Designing a minibinder against a Rathayibacter sigma factor

The target is a sigma-70 family RNA polymerase sigma factor from an unclassified Rathayibacter.

Target sequence, possibly a single domain: MRHMPAPLAGPDRFAAVAAAVADPVRRYLWRRTDSATADDVLAATLSVLWRRSADVPEDDPVPWAIGVARLQLQNARRMQRRQVMLAQRIAVVDPPQVQIDEGEASGTEETVRLVLARMREQDAELLRLWAWEELDVRGIAAVLGVTANAVSIRLHRARRRFAELYDSTDPHAPEGGLR

Starting binder sequence: EMSPEELLEEMKKHKNKSPILREFYEIFRRKFKRFIRLREANDPDDDPLRRRLERQLYQLADIFMNLVDYYEARQ

Predicted complex (target, then binder):
Amino acid sequence: MRHMPAPLAGPDRFAAVAAAVADPVRRYLWRRTDSATADDVLAATLSVLWRRSADVPEDDPVPWAIGVARLQLQNARRMQRRQVMLAQRIAVVDPPQVQIDEGEASGTEETVRLVLARMREQDAELLRLWAWEELDVRGIAAVLGVTANAVSIRLHRARRRFAELYDSTDPHAPEGGLR
Amino acid sequence: EMSPEELLEEMKKHKNKSPILREFYEIFRRKFKRFIRLREANDPDDDPLRRRLERQLYQLADIFMNLVDYYEARQ
């Protein structure tokens, strides 16, 4: 294992991994934030990769990179809440380009968005990673830093809860308590 | 020590030598535009963000130039 290609050159390892993960990470970010924040988080993610390229899994670097991006996005959102007035000034000078996630919403797309908004955030994110990033259970486990077994159980429950909410169209209109 | 403007021009010379170099250049360029706008506005409330953008610009440029030096040394 120590003789794997990782010792061949840190910069070669970085370049190969970065080439493989930049687009998936950018798409992950574009689905969750505006273009300026996405650039910030992508840059931070690539900087982490530069420092830690030897730590990246050989067989699938994308979940690892999305996991880093997820943590960096959480950090960026925390900072933005402190910088709300500043963000509004930047938007005026350099208008945001990101609105595609909310664009031409169909009835189905709006229903999905509303159902996800009614779920616990951690469950909604499991569904997004599975459906949008198309990660399997192992990939999601790598992103979240938990076991594959834990993901399997939680994803199963999240899908069931989604289906229940989606089918009911109005979760606050129970019929004899069955809903 | 090179300014962000000088770094942009230096990076531009190498950006097409690989896909990852071009990626770093484009991220740098967009972030550079944001940095310049904040520096020109000169509003003290922006100082934390402006400083973070500046640090990120130098970090990106450092990685970029290390990659360039590495590839050139291998030739």

None of these binders has been made or tested; all structures and binding effects are computed predictions.

In trial 1, the binder substitutions Arg37 to Thr in helix 2 and Leu49 to Glu in helix 3 appear to have no real effect on predicted binding. Neither this variant nor the starting design can be placed reliably on the target, so there are no contacts to compare. The starting design remains the baseline, the best design so far, on which each new trial is built.

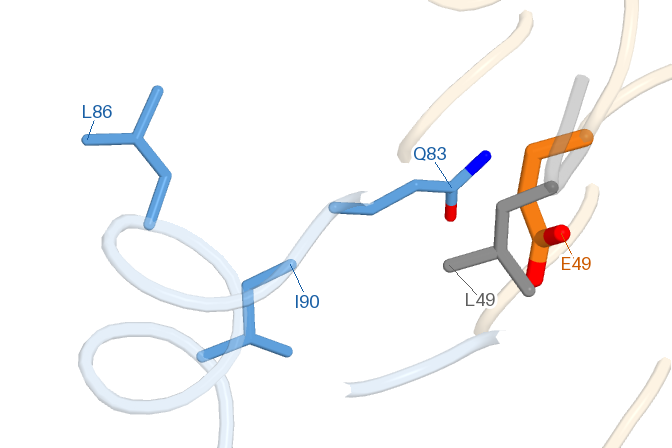
Binder Leu49 to Glu, with the old side chain in gray, the new one in orange, and target Gln83, Leu86 and Ile90 in blue. These views use one predicted model apiece and draw its polar contacts as dashes; only those that persist from model to model count as bonds in the text.

Following Pro48 to Glu in helix 3, the binder of trial 2 is expected to bind about as tightly as the baseline. A rigid ring gives way to a flexible, acidic side chain, but the binder still has no well-defined position on the target. The baseline stays.

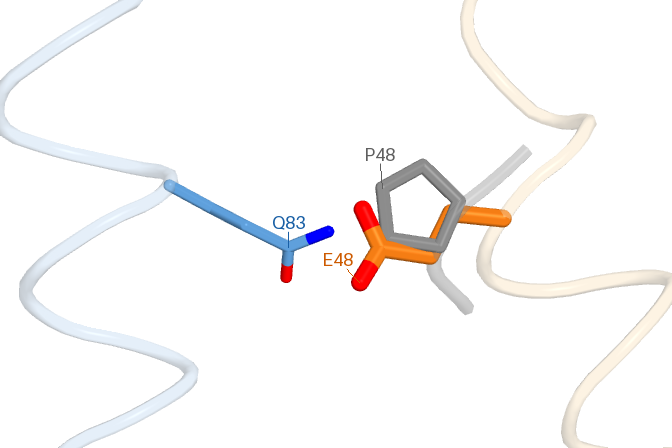
Binder Pro48 to Glu, shown with target Gln83.

Trial 3 combines Glu23 to Val and Arg37 to Glu, both in helix 2, and the modelled complex is likely no different from the baseline. Removing one charge and reversing another leaves the docking just as uncertain, and neither substitution is kept.

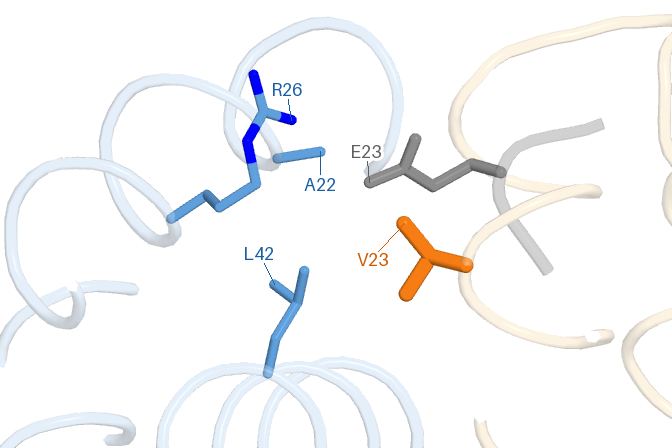
Binder Glu23 to Val, shown with target Ala22, Arg26 and Leu42.

In trial 4, after Leu49 to Lys and Arg52 to Tyr in helix 3, the predicted interface is plausibly far more stable. The binder now adopts a defined position, with its Tyr52 resting against target Asp40 and Met79 and its Lys49 just grazing target Gln83. The broad tyrosine ring looks like the larger contributor, but the substitutions arrive together and the credit cannot be divided. Both enter the baseline.

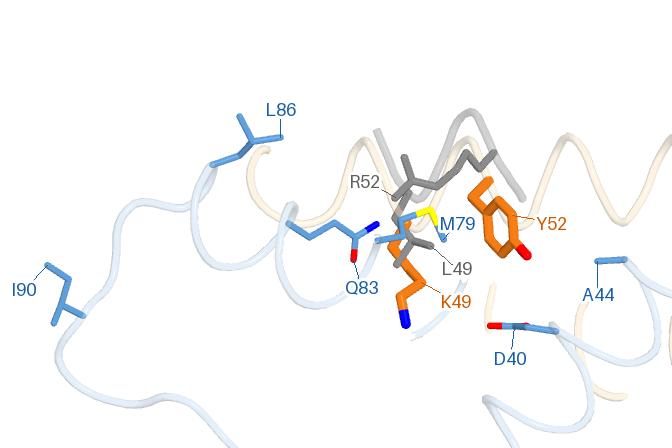
Binder Arg52 to Tyr and Leu49 to Lys, shown with target residues including Asp40, Met79 and Gln83.

In trial 5, Leu53 to Gln in helix 3 appears to improve predicted binding greatly. Leucine only brushes target Asp40, whereas glutamine forms a hydrogen bond to it. An amide can donate such a bond to a carboxylate and a hydrocarbon cannot, which probably explains part of the gain. Other contacts shift too. Binder Lys31 comes to rest against target Ala43, and binder Arg34 trades its salt bridge with target Asp40 and its hydrogen bond to the target Ala36 backbone for a salt bridge with target Asp39. Binder Tyr52 loses its packing against target Met79. Gln53 is carried forward.

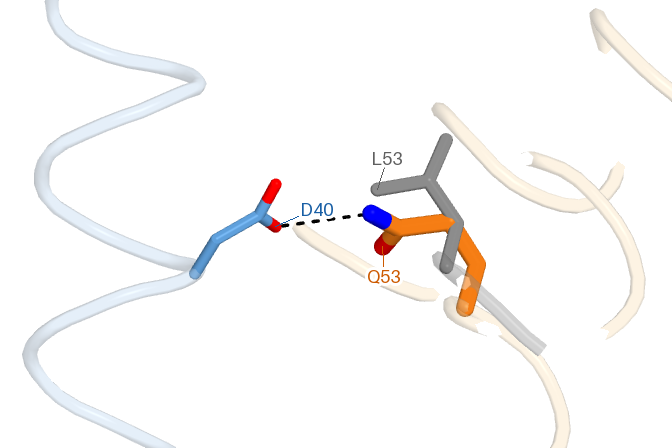
Binder Leu53 to Gln, shown with target Asp40.

Following Arg34 to Lys in helix 2, the binder of trial 6 is predicted to bind less tightly. The arginine lies against target Ala36 and pairs with target Asp39, while the lysine does neither and makes only a marginal contact with target Asp40. Both are positively charged, so the difference probably lies in arginine's longer reach and broad guanidinium group. Arg34 stays.

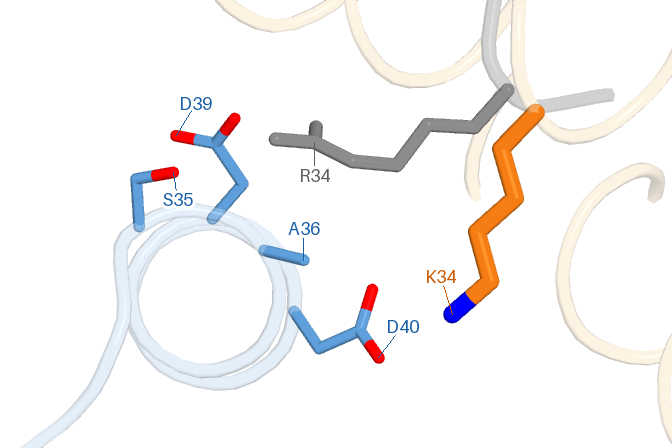
Binder Arg34 to Lys, shown with target Ser35, Ala36, Asp39 and Asp40.

Trial 7 introduces Phe24 to Trp and Arg34 to Ala in helix 2, and the modelled complex is likely much looser. In the baseline, binder Phe24 sits against the hydrophobic target residues Phe14 and Leu46, but the variant no longer docks in any dependable way. Tryptophan may be too bulky for that site, and alanine cannot replace the arginine's salt bridge. Either or both could be responsible, and neither is kept.

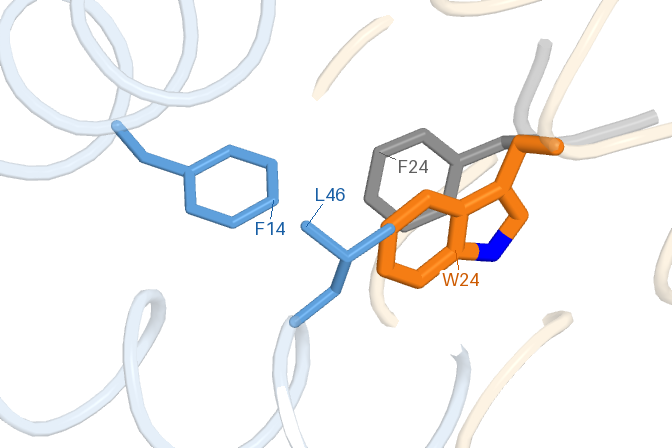
Binder Phe24 to Trp, shown with target Phe14 and Leu46.

In trial 8, after Pro48 to Glu in helix 3, the predicted interface is plausibly more stable. The proline has no consistent contact with the target, while the glutamate forms a salt bridge with target Arg82. The same substitution makes no evident difference in trial 2, which suggests that this charge pair helps only once the rest of the binder is held in place. Glu48 joins the baseline.

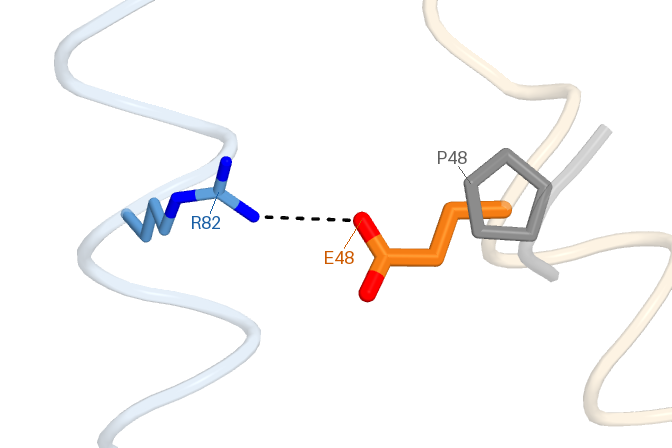
Binder Pro48 to Glu, shown with target Arg82.

In trial 9, Lys31 to Arg in helix 2 and Lys49 to Arg in helix 3 appear to impair predicted binding severely. Binder Arg31 keeps the lysine's salt bridge with target Asp40 but loses its packing against target Ala43, while either residue at position 49 only skims target Gln83. Binder Arg34 leaves target Ala36 and pairs with Asp40, and binder Tyr52 and Gln53 lose their packing and hydrogen bond to that same aspartate. One reading is that the arginines displace its other partners, so even substitutions that preserve charge can upset a polar network. Both lysines stay.

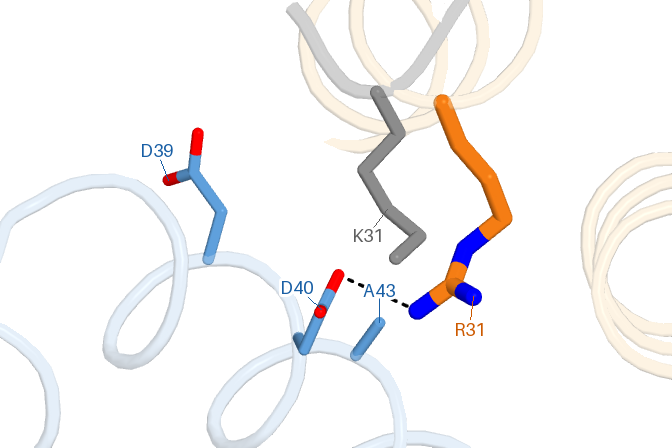
Binder Lys31 to Arg, shown with target Asp39, Asp40 and Ala43.

Following Arg30 to Ala in helix 2 and Gln59 to Tyr in helix 3, the binder of trial 10 is expected to bind far less tightly. In the baseline, binder Arg30 forms a salt bridge with target Asp39, and binder Gln59 lightly touches target Ser47. The variant has no reliable placement. Losing the charge pair is a reasonable explanation, though the large tyrosine may also fit poorly. The baseline is unchanged.

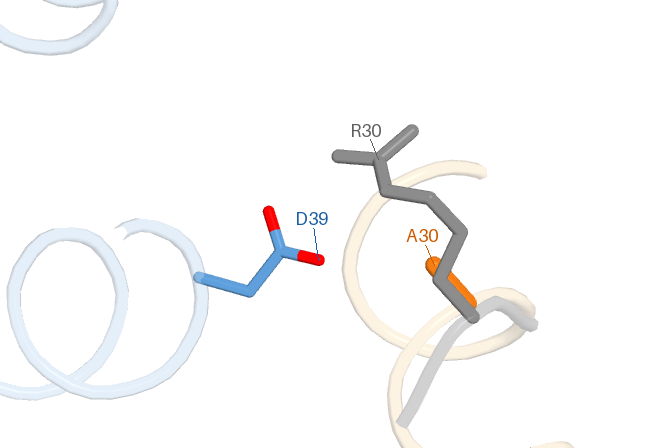
Binder Arg30 to Ala, shown with target Asp39.

Trial 11 pairs Glu23 to Asp in helix 2 with Gln59 to Met in helix 3, and the modelled complex is likely much looser. Binder Glu23 rests against target Ala22, close to the like charge of target Asp23, and the shorter aspartate scarcely reaches target Ala22 and Arg26. Binder Met59, meanwhile, makes fuller contact with target Ser47 than the glutamine does. Weaker packing at position 23 may contribute, but these contacts do not account for so large a loss. Neither substitution is kept.

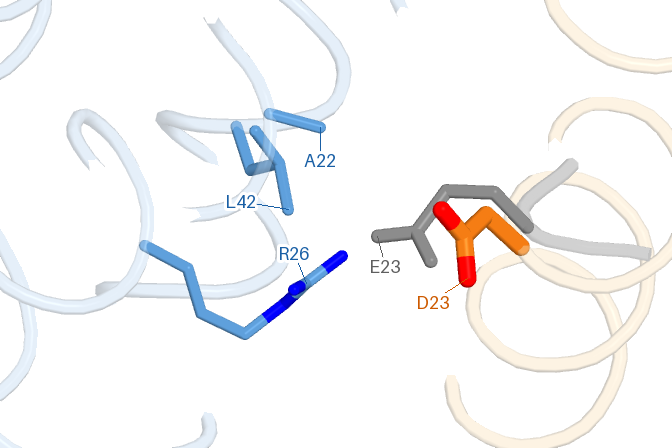
Binder Glu23 to Asp, shown with target Ala22, Arg26 and Leu42.

In trial 12, after Leu60 to Phe and Ile63 to Leu in helix 3, the predicted interface is plausibly far less stable. Locally, little seems amiss: binder Phe60 keeps the contact with target Ala43 and adds target Leu46, and binder Leu63 still meets target Phe14 and Trp50. Elsewhere on the helix, however, binder Tyr52 loses its packing against target Asp40, binder Gln56 loses its hydrogen bond to that residue's backbone, and binder Leu67 comes away from target Pro11. A change in bulk or branching mid-helix may disturb the fit on both sides. Leu60 and Ile63 stay.

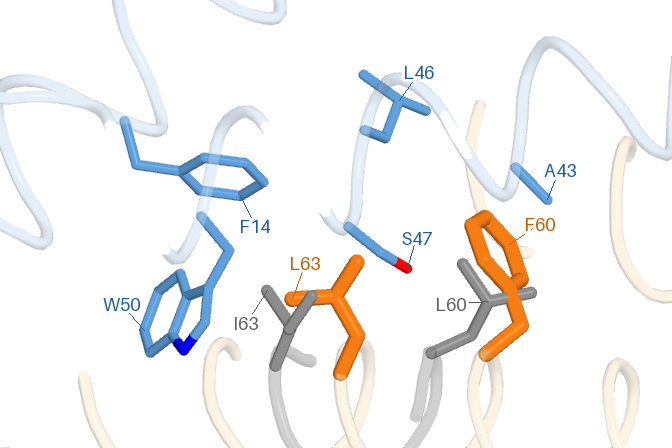
Binder Ile63 to Leu and Leu60 to Phe, shown with target Phe14, Ala43, Leu46, Ser47 and Trp50.

In trial 13, Glu23 to Phe in helix 2 appears to have no appreciable effect on predicted binding. The ring keeps the contact with target Ala22, extends to target Leu42 and Leu46, and removes a negative charge from beside target Asp23. Binder Gln56 also gains packing against target Ala43. All of this looks favorable, so the contacts leave the neutral outcome unexplained. The baseline keeps Glu23.

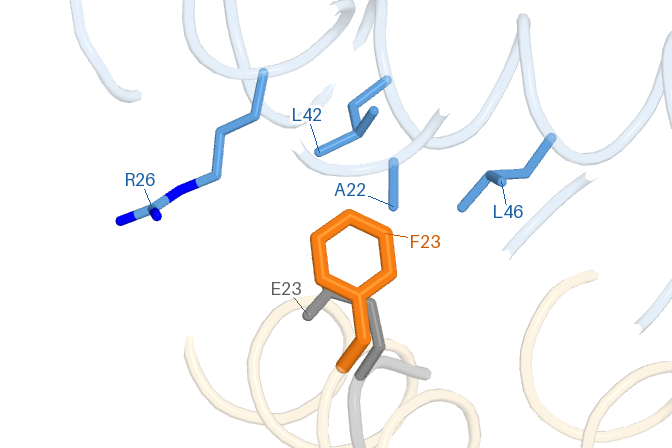
Binder Glu23 to Phe, shown with target Ala22, Arg26, Leu42 and Leu46.

Following Arg30 to Glu in helix 2 and Glu48 to Gln in helix 3, the binder of trial 14 is predicted to bind less tightly. Both positions lose their salt bridges: binder Glu30 only grazes target Asp39, whose charge it now shares, and the neutral Gln48 no longer engages target Arg82. Packing is also lost between binder Gln56 and target Asp40, and between binder Leu67 and target Trp50. The outcome fits a role for the charge pairs without separating their effects. The baseline stays.

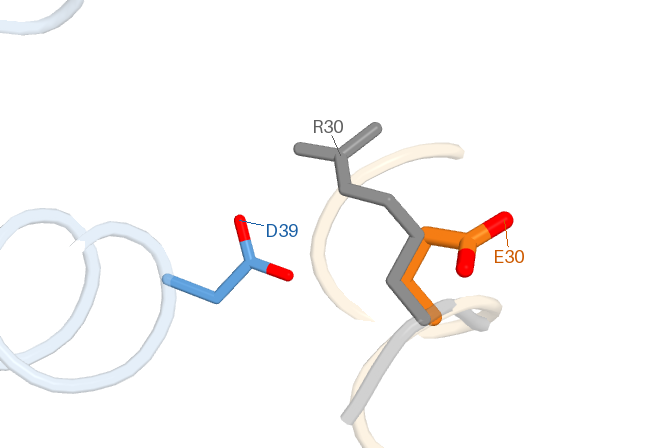
Binder Arg30 to Glu, shown with target Asp39.

Trial 15 combines Arg30 to Phe in helix 2 with Ile63 to Met in helix 3, and the modelled complex is likely much looser. No trustworthy docking remains. Phenylalanine cannot form a salt bridge with target Asp39, and flexible methionine may fit target Phe14 and Trp50 less well than branched isoleucine, but neither cause is isolated. Both substitutions are dropped.

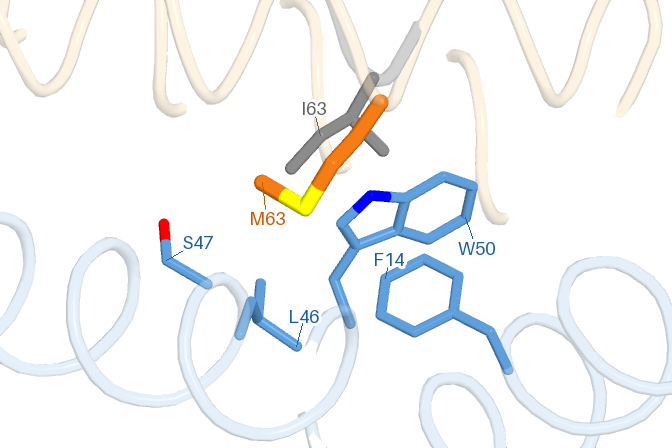
Binder Ile63 to Met, shown with target Phe14, Leu46, Ser47 and Trp50.

The best design overall is that of trial 8, which carries Pro48 to Glu, Leu49 to Lys, Arg52 to Tyr and Leu53 to Gln. It has a confidently modelled interface and is predicted to bind far better than the starting design.

Final binder sequence: EMSPEELLEEMKKHKNKSPILREFYEIFRRKFKRFIRLREANDPDDDEKRRYQERQLYQLADIFMNLVDYYEARQ

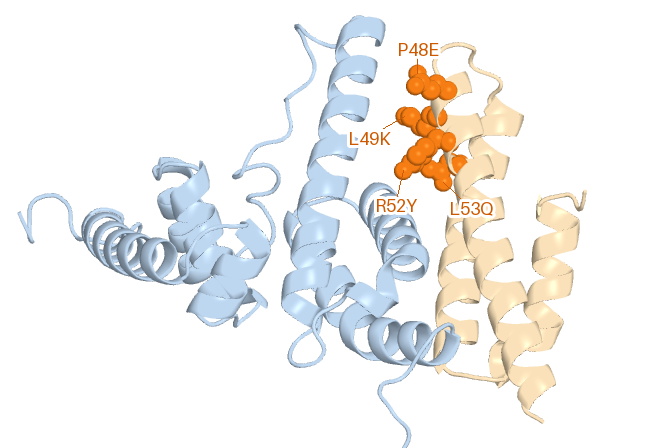
The whole final complex, with the target in pale blue, the binder in pale orange, and side chains that differ from the start as orange spheres.

Against this target, the predictions favor a binder whose helices 2 and 3 give the acidic pair Asp39 and Asp40 well-placed partners. Binder Arg30 and Lys31 supply the positive charges, Gln53 and Gln56 supply hydrogen bonds, Tyr52 supplies aromatic packing, and Arg34 lies against nearby target Ala36. Further along, binder Glu48 pairs with target Arg82, and binder Asp45 makes a backbone hydrogen bond with target Gln83. The clearest evidence comes from single substitutions, which favor glutamine over leucine at 53, arginine over lysine at 34 and, once the binder is docked, glutamate over proline at 48.

The modelled interface also has nonpolar side chains covering the target's hydrophobic surface. Binder Ile20, Phe24, Ile27, Leu60, Ile63 and Leu67 lie across target Pro11, Phe14, Ala18, Leu42, Ala43, Leu46 and Trp50. At the edge, binder Asn66 meets target Trp50, and binder Tyr70 and Arg74 engage target Asp12, though no trial tests these edge positions.

The predictions argue for caution in removing the positive charge at binder position 30 or in enlarging or reshaping positions 24, 60 and 63, although that evidence comes from paired substitutions. Position 23 accepts phenylalanine without evident benefit. Above all, they favor preserving the network around target Asp39 and Asp40, where even exchanges between lysine and arginine are best avoided.